# Mutational analysis of a minibinder against a Streptomyces MarR regulator

The target was a winged helix-turn-helix transcriptional regulator of the MarR family, from Streptomyces. The site comprised helical surfaces and adjoining loops, and the binder was a 69-residue miniprotein. All structures and binding effects described here were computed, not measured.

Target sequence: MTSPSTPSQADDVAAPDELTHAPGFLARRLYQAYLAAWLHDVDATLTGPQFAVLQIIGENPGCDQRSIAALAALDTSTMADVARRLENRGLLSRAPSPADARRKLLNLTEEGRATVHDANLRARKLDEELLRPIPAEQRADVLRHLAVLADHWERLGQQH

Starting binder: MSESLRALLRFANKLNEASKTMTLDELEAAFDELLAEVRADPASSPEDLKEAAETERDFRVAIRVRRQQ

In the starting model, binder helix 1 lay against the target's Asp43–Thr45 loop, Asn88, Arg89 and Glu111. Helix 3 ran from target Arg84 and Arg85 to Ala36, Leu39 and His40. Each mutant was made from, and compared with, the best design so far, termed the incumbent.

## V65M

V65M in the binder was predicted to leave binding about as it was. Methionine, like valine, rested against target Ala36 and Leu39 from helix 3, and its extra length found no new partner. Valine was retained.

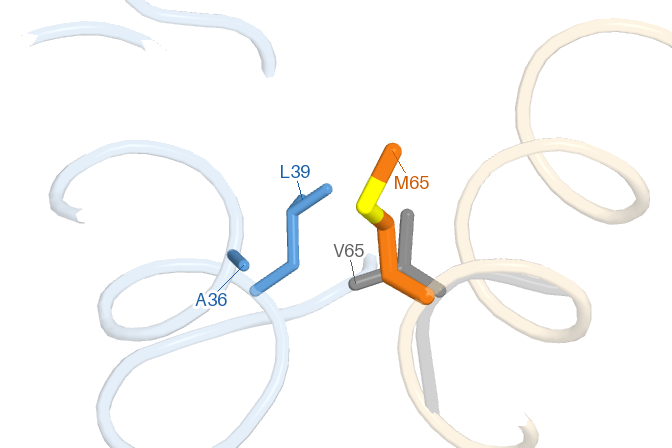
V65M near target Ala36 and Leu39, with the old side chain gray, the new one orange and target residues blue. These views use one predicted model apiece and draw its polar contacts as dashes; the text follows the consensus of the predictions, so the two can differ.

## E54D

With E54D, predicted affinity roughly matched that of the incumbent, which stayed in place. Binder Glu54, on helix 3, formed salt bridges with target Arg84 and Arg85 but lay near target Asp81. The shorter aspartate only grazed Arg85, so reduced repulsion may have offset the lost attraction.

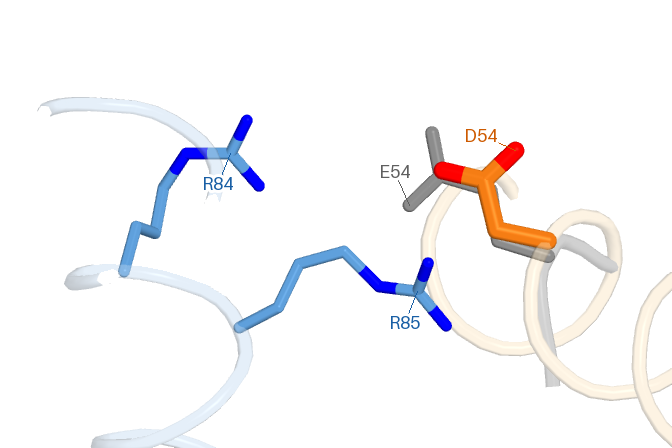
E54D beside target Arg84 and Arg85.

## N13L/E54D

The N13L/E54D mutant was computed to be strongly affinity-reducing and was discarded. It could not be placed reliably on the target. Binder Asn13, on helix 1, had hydrogen-bonded to target Glu111 and Arg89, including the latter's backbone. Since E54D alone was tolerated, the likely cause was leucine, whose side chain cannot make these bonds.

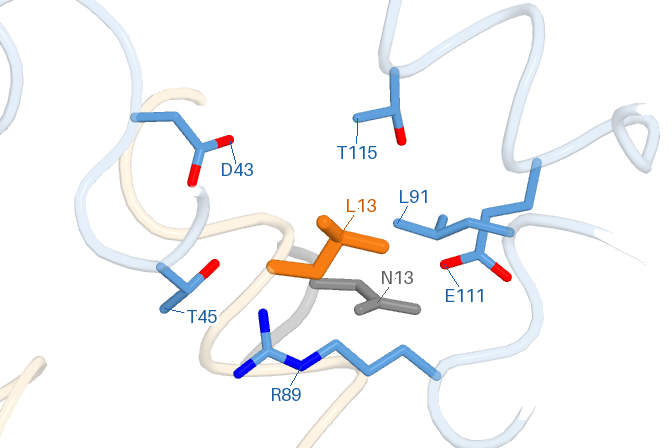
N13L with target residues including Arg89, Leu91 and Glu111.

## L15V

L15V was expected to leave binding essentially unchanged and was not kept. Binder Leu15, on helix 1, touched target Ala44 and Thr45, whereas the smaller valine reached only Thr45. A new hydrogen bond from the backbone of binder Ala12 to Thr45 may have compensated.

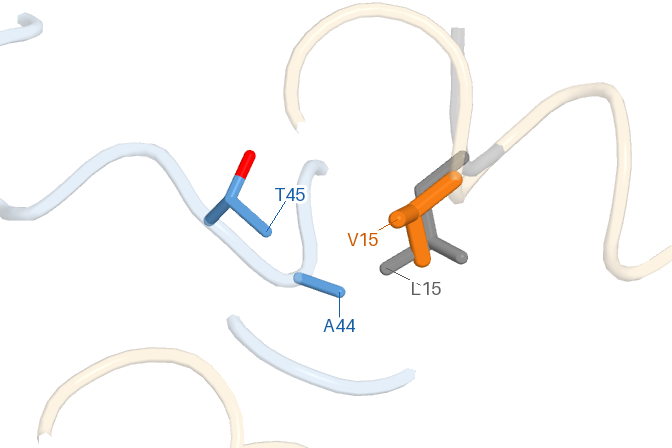
L15V beside target Ala44 and Thr45.

## E51H/V65I

For E51H/V65I, modelled affinity fell far below the incumbent's, and the pair was dropped. No dependable binding pose emerged. Binder Glu51, on helix 3, had formed salt bridges with target Arg84 and Arg85 and a hydrogen bond with target Asn88. A largely neutral histidine would plausibly forfeit the bridges, although isoleucine at position 65 may also have contributed.

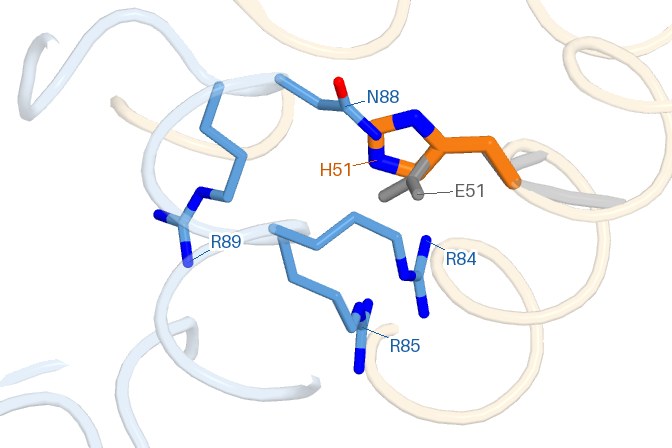
E51H laid onto the earlier design's pose, near target Arg84, Arg85, Asn88 and Arg89.

## R57D/R66W

The R57D/R66W mutant was predicted to be affinity-enhancing and became the incumbent. On helix 3, binder Arg66 had engaged only target His40. Tryptophan spread its broad ring across target Leu39, His40 and Ala44 and hydrogen-bonded to the Leu39 backbone. Binder position 57 made no lasting contact in either form, which pointed to tryptophan without isolating its effect.

Elsewhere, binder Asn16 exchanged its bond to target Asp43 for bonds to the Leu39 and His40 backbones, and the binder's Ala12 backbone bonded to target Thr45. Binder Asn13 and Ala62 lost their packing against target Glu111 and Ala44, respectively.

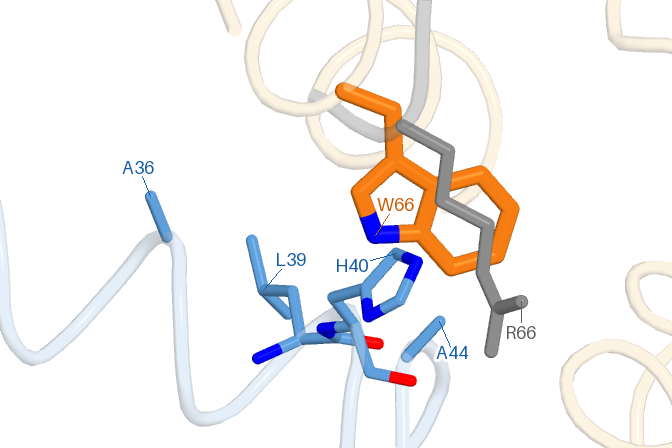
R66W with target Ala36, Leu39, His40 and Ala44.

## A62V

A62V was predicted to strengthen binding and was carried forward. Binder Ala62, on helix 3, scarcely reached target Leu39 and Ala44, while valine settled against Ala44. Its two additional methyl groups probably filled a gap, outweighing the loss of contacts from binder Ala12 and Leu15 to target Thr45 and from binder Asn16 to target Leu39.

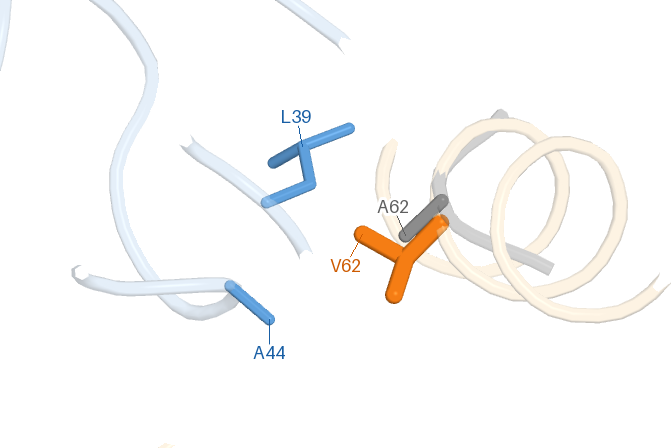
A62V beside target Leu39 and Ala44.

## D58T

With D58T, computed affinity decreased sharply, so aspartate was retained. Binder Asp58, on helix 3, formed a salt bridge with target Arg85, whereas neutral threonine merely brushed Arg85 and target Ala44. New contacts from binder Asn16 to target Leu39 and Ala44 apparently could not replace the charge pair.

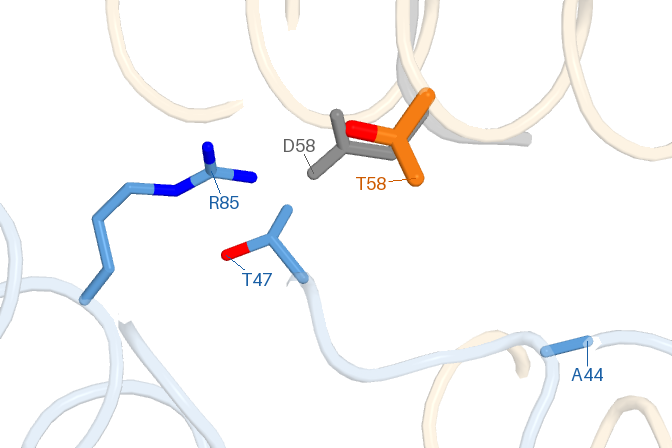
D58T with target Ala44, Thr47 and Arg85.

## E54Q/W66Y

Prediction classed E54Q/W66Y as affinity-reducing, and it was set aside. Binder Gln54 still lay against target Arg85 but lacked the salt bridges to it and Arg84. Binder Tyr66 preserved the contacts with target Leu39 and His40, but its smaller ring missed Ala44. Either loss could have been responsible.

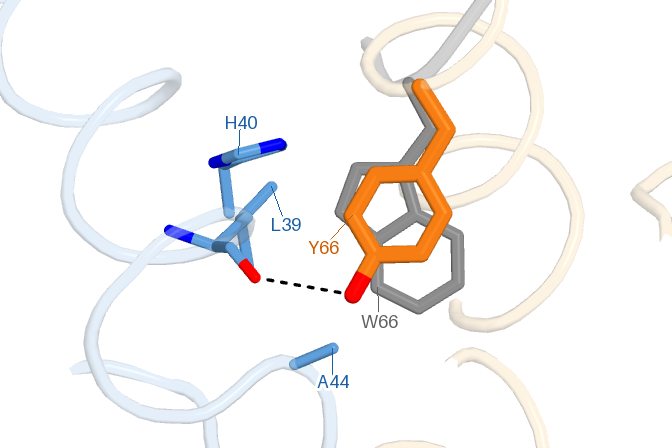
W66Y with target Leu39, His40 and Ala44.

## W66S

W66S was expected to weaken binding and was rejected. Serine maintained none of tryptophan's contacts with target Leu39, His40 and Ala44, although binder Gln69 now touched target Ala36. This single mutation supported a contribution from the large ring itself.

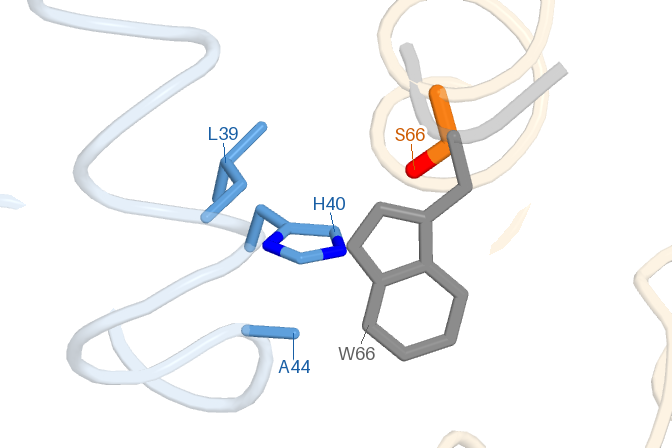
W66S with target Leu39, His40 and Ala44.

## E51S

For E51S, predicted affinity dropped steeply, and glutamate was kept. The mutant's placement on the target was uncertain. Short, uncharged serine could not reproduce the salt bridges to target Arg84 and Arg85 and probably could not reach target Asn88. Changing binder Glu51 alone was thus enough for a large penalty.

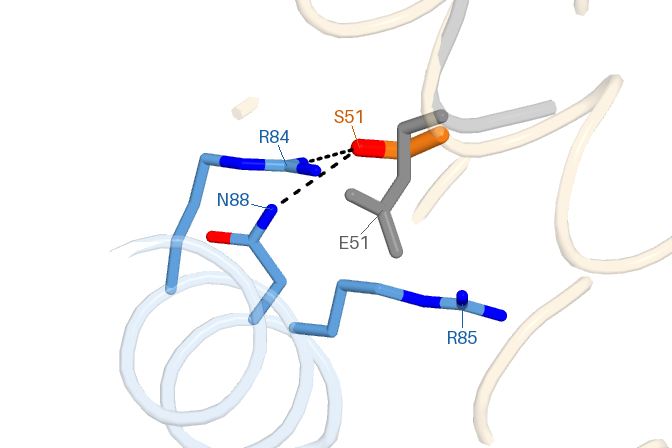
E51S near target Arg84, Arg85 and Asn88.

## K50R

The K50R mutant was computed to be about affinity-neutral and was not adopted. Lysine and arginine at this helix 3 position both put a positive charge near target Arg84, presumably leaving any repulsion intact.

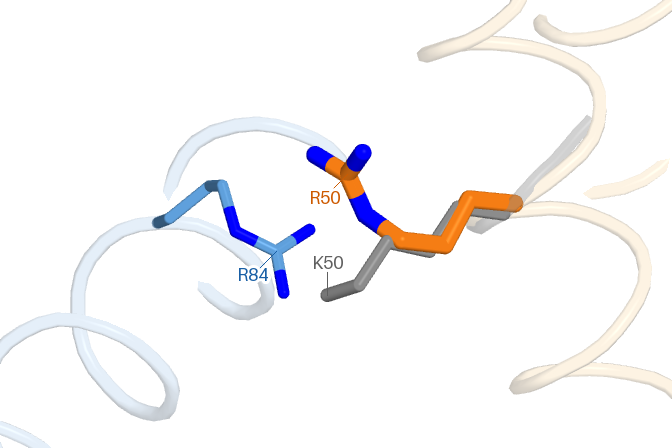
K50R beside target Arg84.

## N16D

N16D was predicted to weaken binding, and the incumbent stood. On helix 1, aspartate kept asparagine's hydrogen bond to the target's Ala44 backbone and added packing there. However, it brought a negative charge close to target Asp43, a likely source of the penalty.

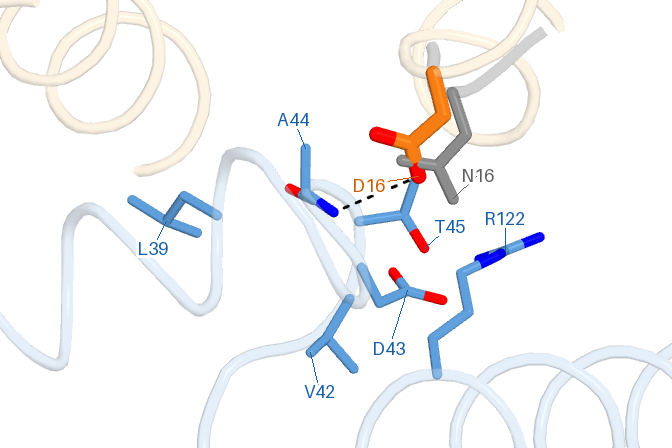
N16D among target residues including Asp43, Ala44 and Thr45.

## E54P/D58A

With E54P/D58A, modelled affinity decreased greatly, and neither mutation was kept. No credible bound arrangement was found. The pair removed two binder carboxylates that had engaged target Arg85, one of them also Arg84, and proline may have distorted helix 3. These effects could not be separated.

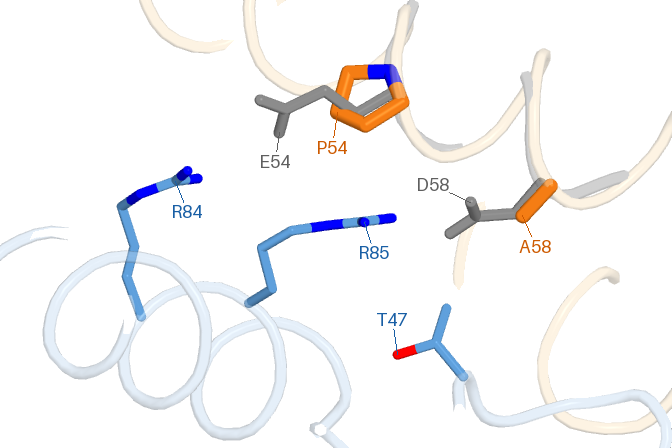
E54P/D58A laid onto the earlier design's pose, near target Thr47, Arg84 and Arg85.

## D58G

The D58G mutant was predicted to be affinity-reducing and was discarded. Glycine gave up the salt bridge to target Arg85, and binder Trp66 lost its bond to target Leu39, while binder Asn16 gained contacts with Leu39 and Ala44. Lost charge again seemed the likely cause, but the contacts did not explain why glycine cost less than threonine.

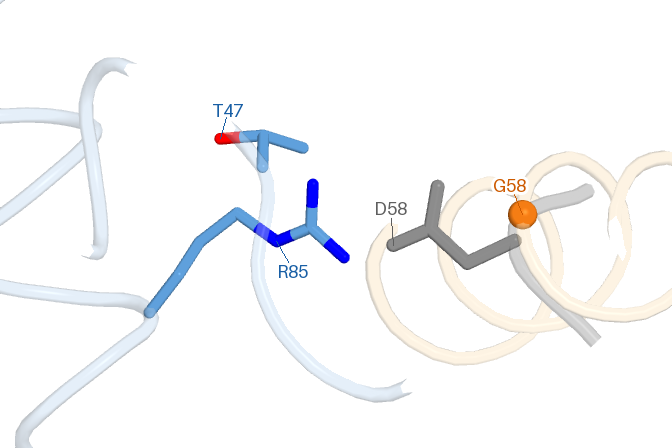
D58G near target Thr47 and Arg85.

## A12F

A12F was predicted to strengthen binding greatly, and this mutant became the incumbent. Binder Ala12 made only glancing contact with target Thr45, whereas phenylalanine extended from helix 1 to press against both Thr45 and target Arg89. Its ring probably covered nonpolar parts of these residues that alanine had left exposed.

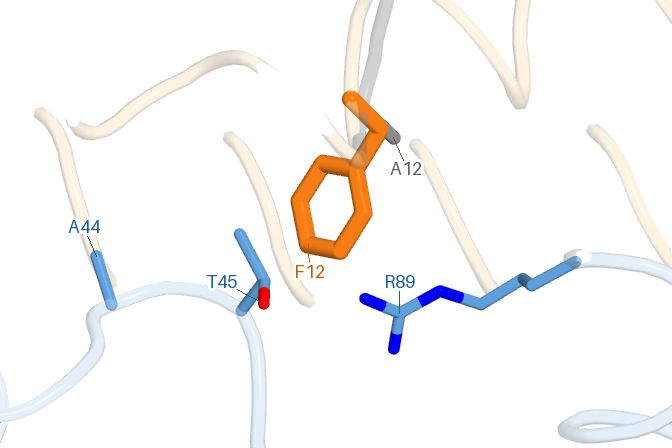
A12F with target Ala44, Thr45 and Arg89.

## E51V/V62A

For E51V/V62A, computed affinity was far lower than the incumbent's, and the pair was rejected. Binder Val51 still touched target Asn88 but lost the hydrogen bond to it and the salt bridge to target Arg85. V62A largely undid the packing against target Ala44. Binder Leu9 and Thr55 also lost contacts with target Arg89 and Arg85, respectively. Both mutations plausibly contributed, despite a new salt bridge from binder Glu47 to target Arg84.

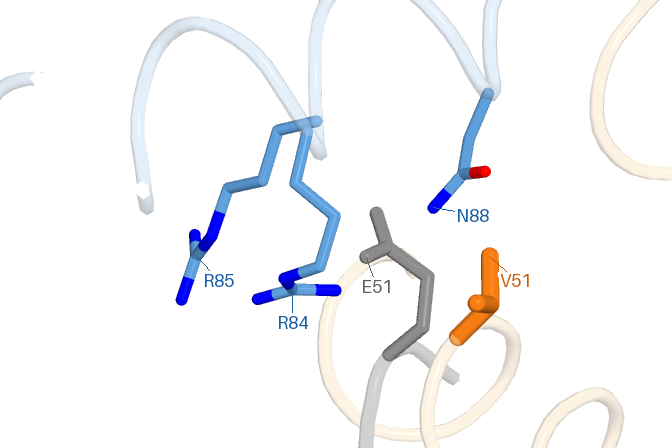
E51V near target Arg84, Arg85 and Asn88.

## E51Y/T55A

Prediction classed E51Y/T55A as affinity-reducing, and it was not retained. Binder Tyr51 lay against target Arg84 and Asn88 without glutamate's salt bridge or hydrogen bond. One helical turn away, binder Ala55 lacked threonine's hydrogen bond to target Arg85. Aromatic packing apparently fell short of replacing the combined polar contacts.

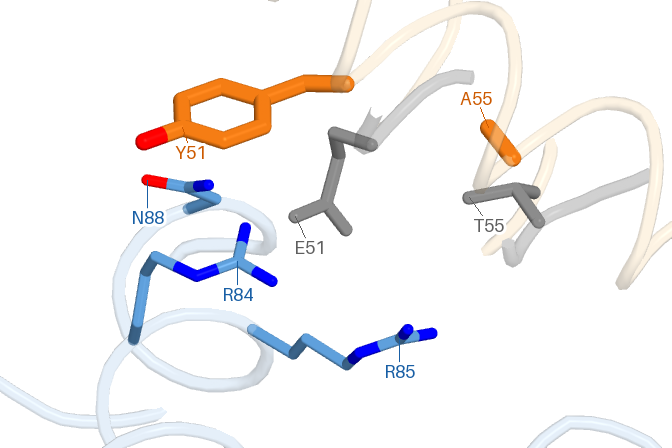
E51Y/T55A with target Arg84, Arg85 and Asn88.

## A12F/R57D/A62V/R66W and the preferences of the site

The best design carried A12F/R57D/A62V/R66W. It was predicted to bind far better than the starting binder, through a confidently modelled interface.

Final binder: MSESLRALLRFFNKLNEASKTMTLDELEAAFDELLAEVRADPASSPEDLKEAAETEDDFRVVIRVWRQQ

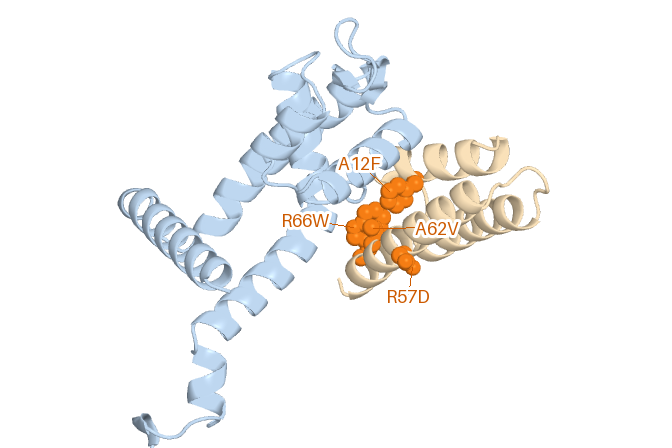
The final complex, with the target pale blue, the binder pale orange and the side chains of A12F/R57D/A62V/R66W as orange spheres.

The predictions favored a binder with acidic side chains facing target Arg85, especially Glu51 and Asp58, while position 54 tolerated aspartate as well as glutamate. They also favored fuller nonpolar packing: binder Phe12 against target Thr45 and Arg89, Val62 against target Ala44, and Trp66 across target Leu39, His40 and Ala44. Binder position 65 accepted valine or methionine, and neutral, hydrogen-bonding asparagines suited positions 13 and 16.

The predictions disfavored removing the binder's charge at 51 or 58, placing an acid at 16 beside target Asp43, shrinking the side chains at 12, 62 or 66, and probably making position 13 nonpolar.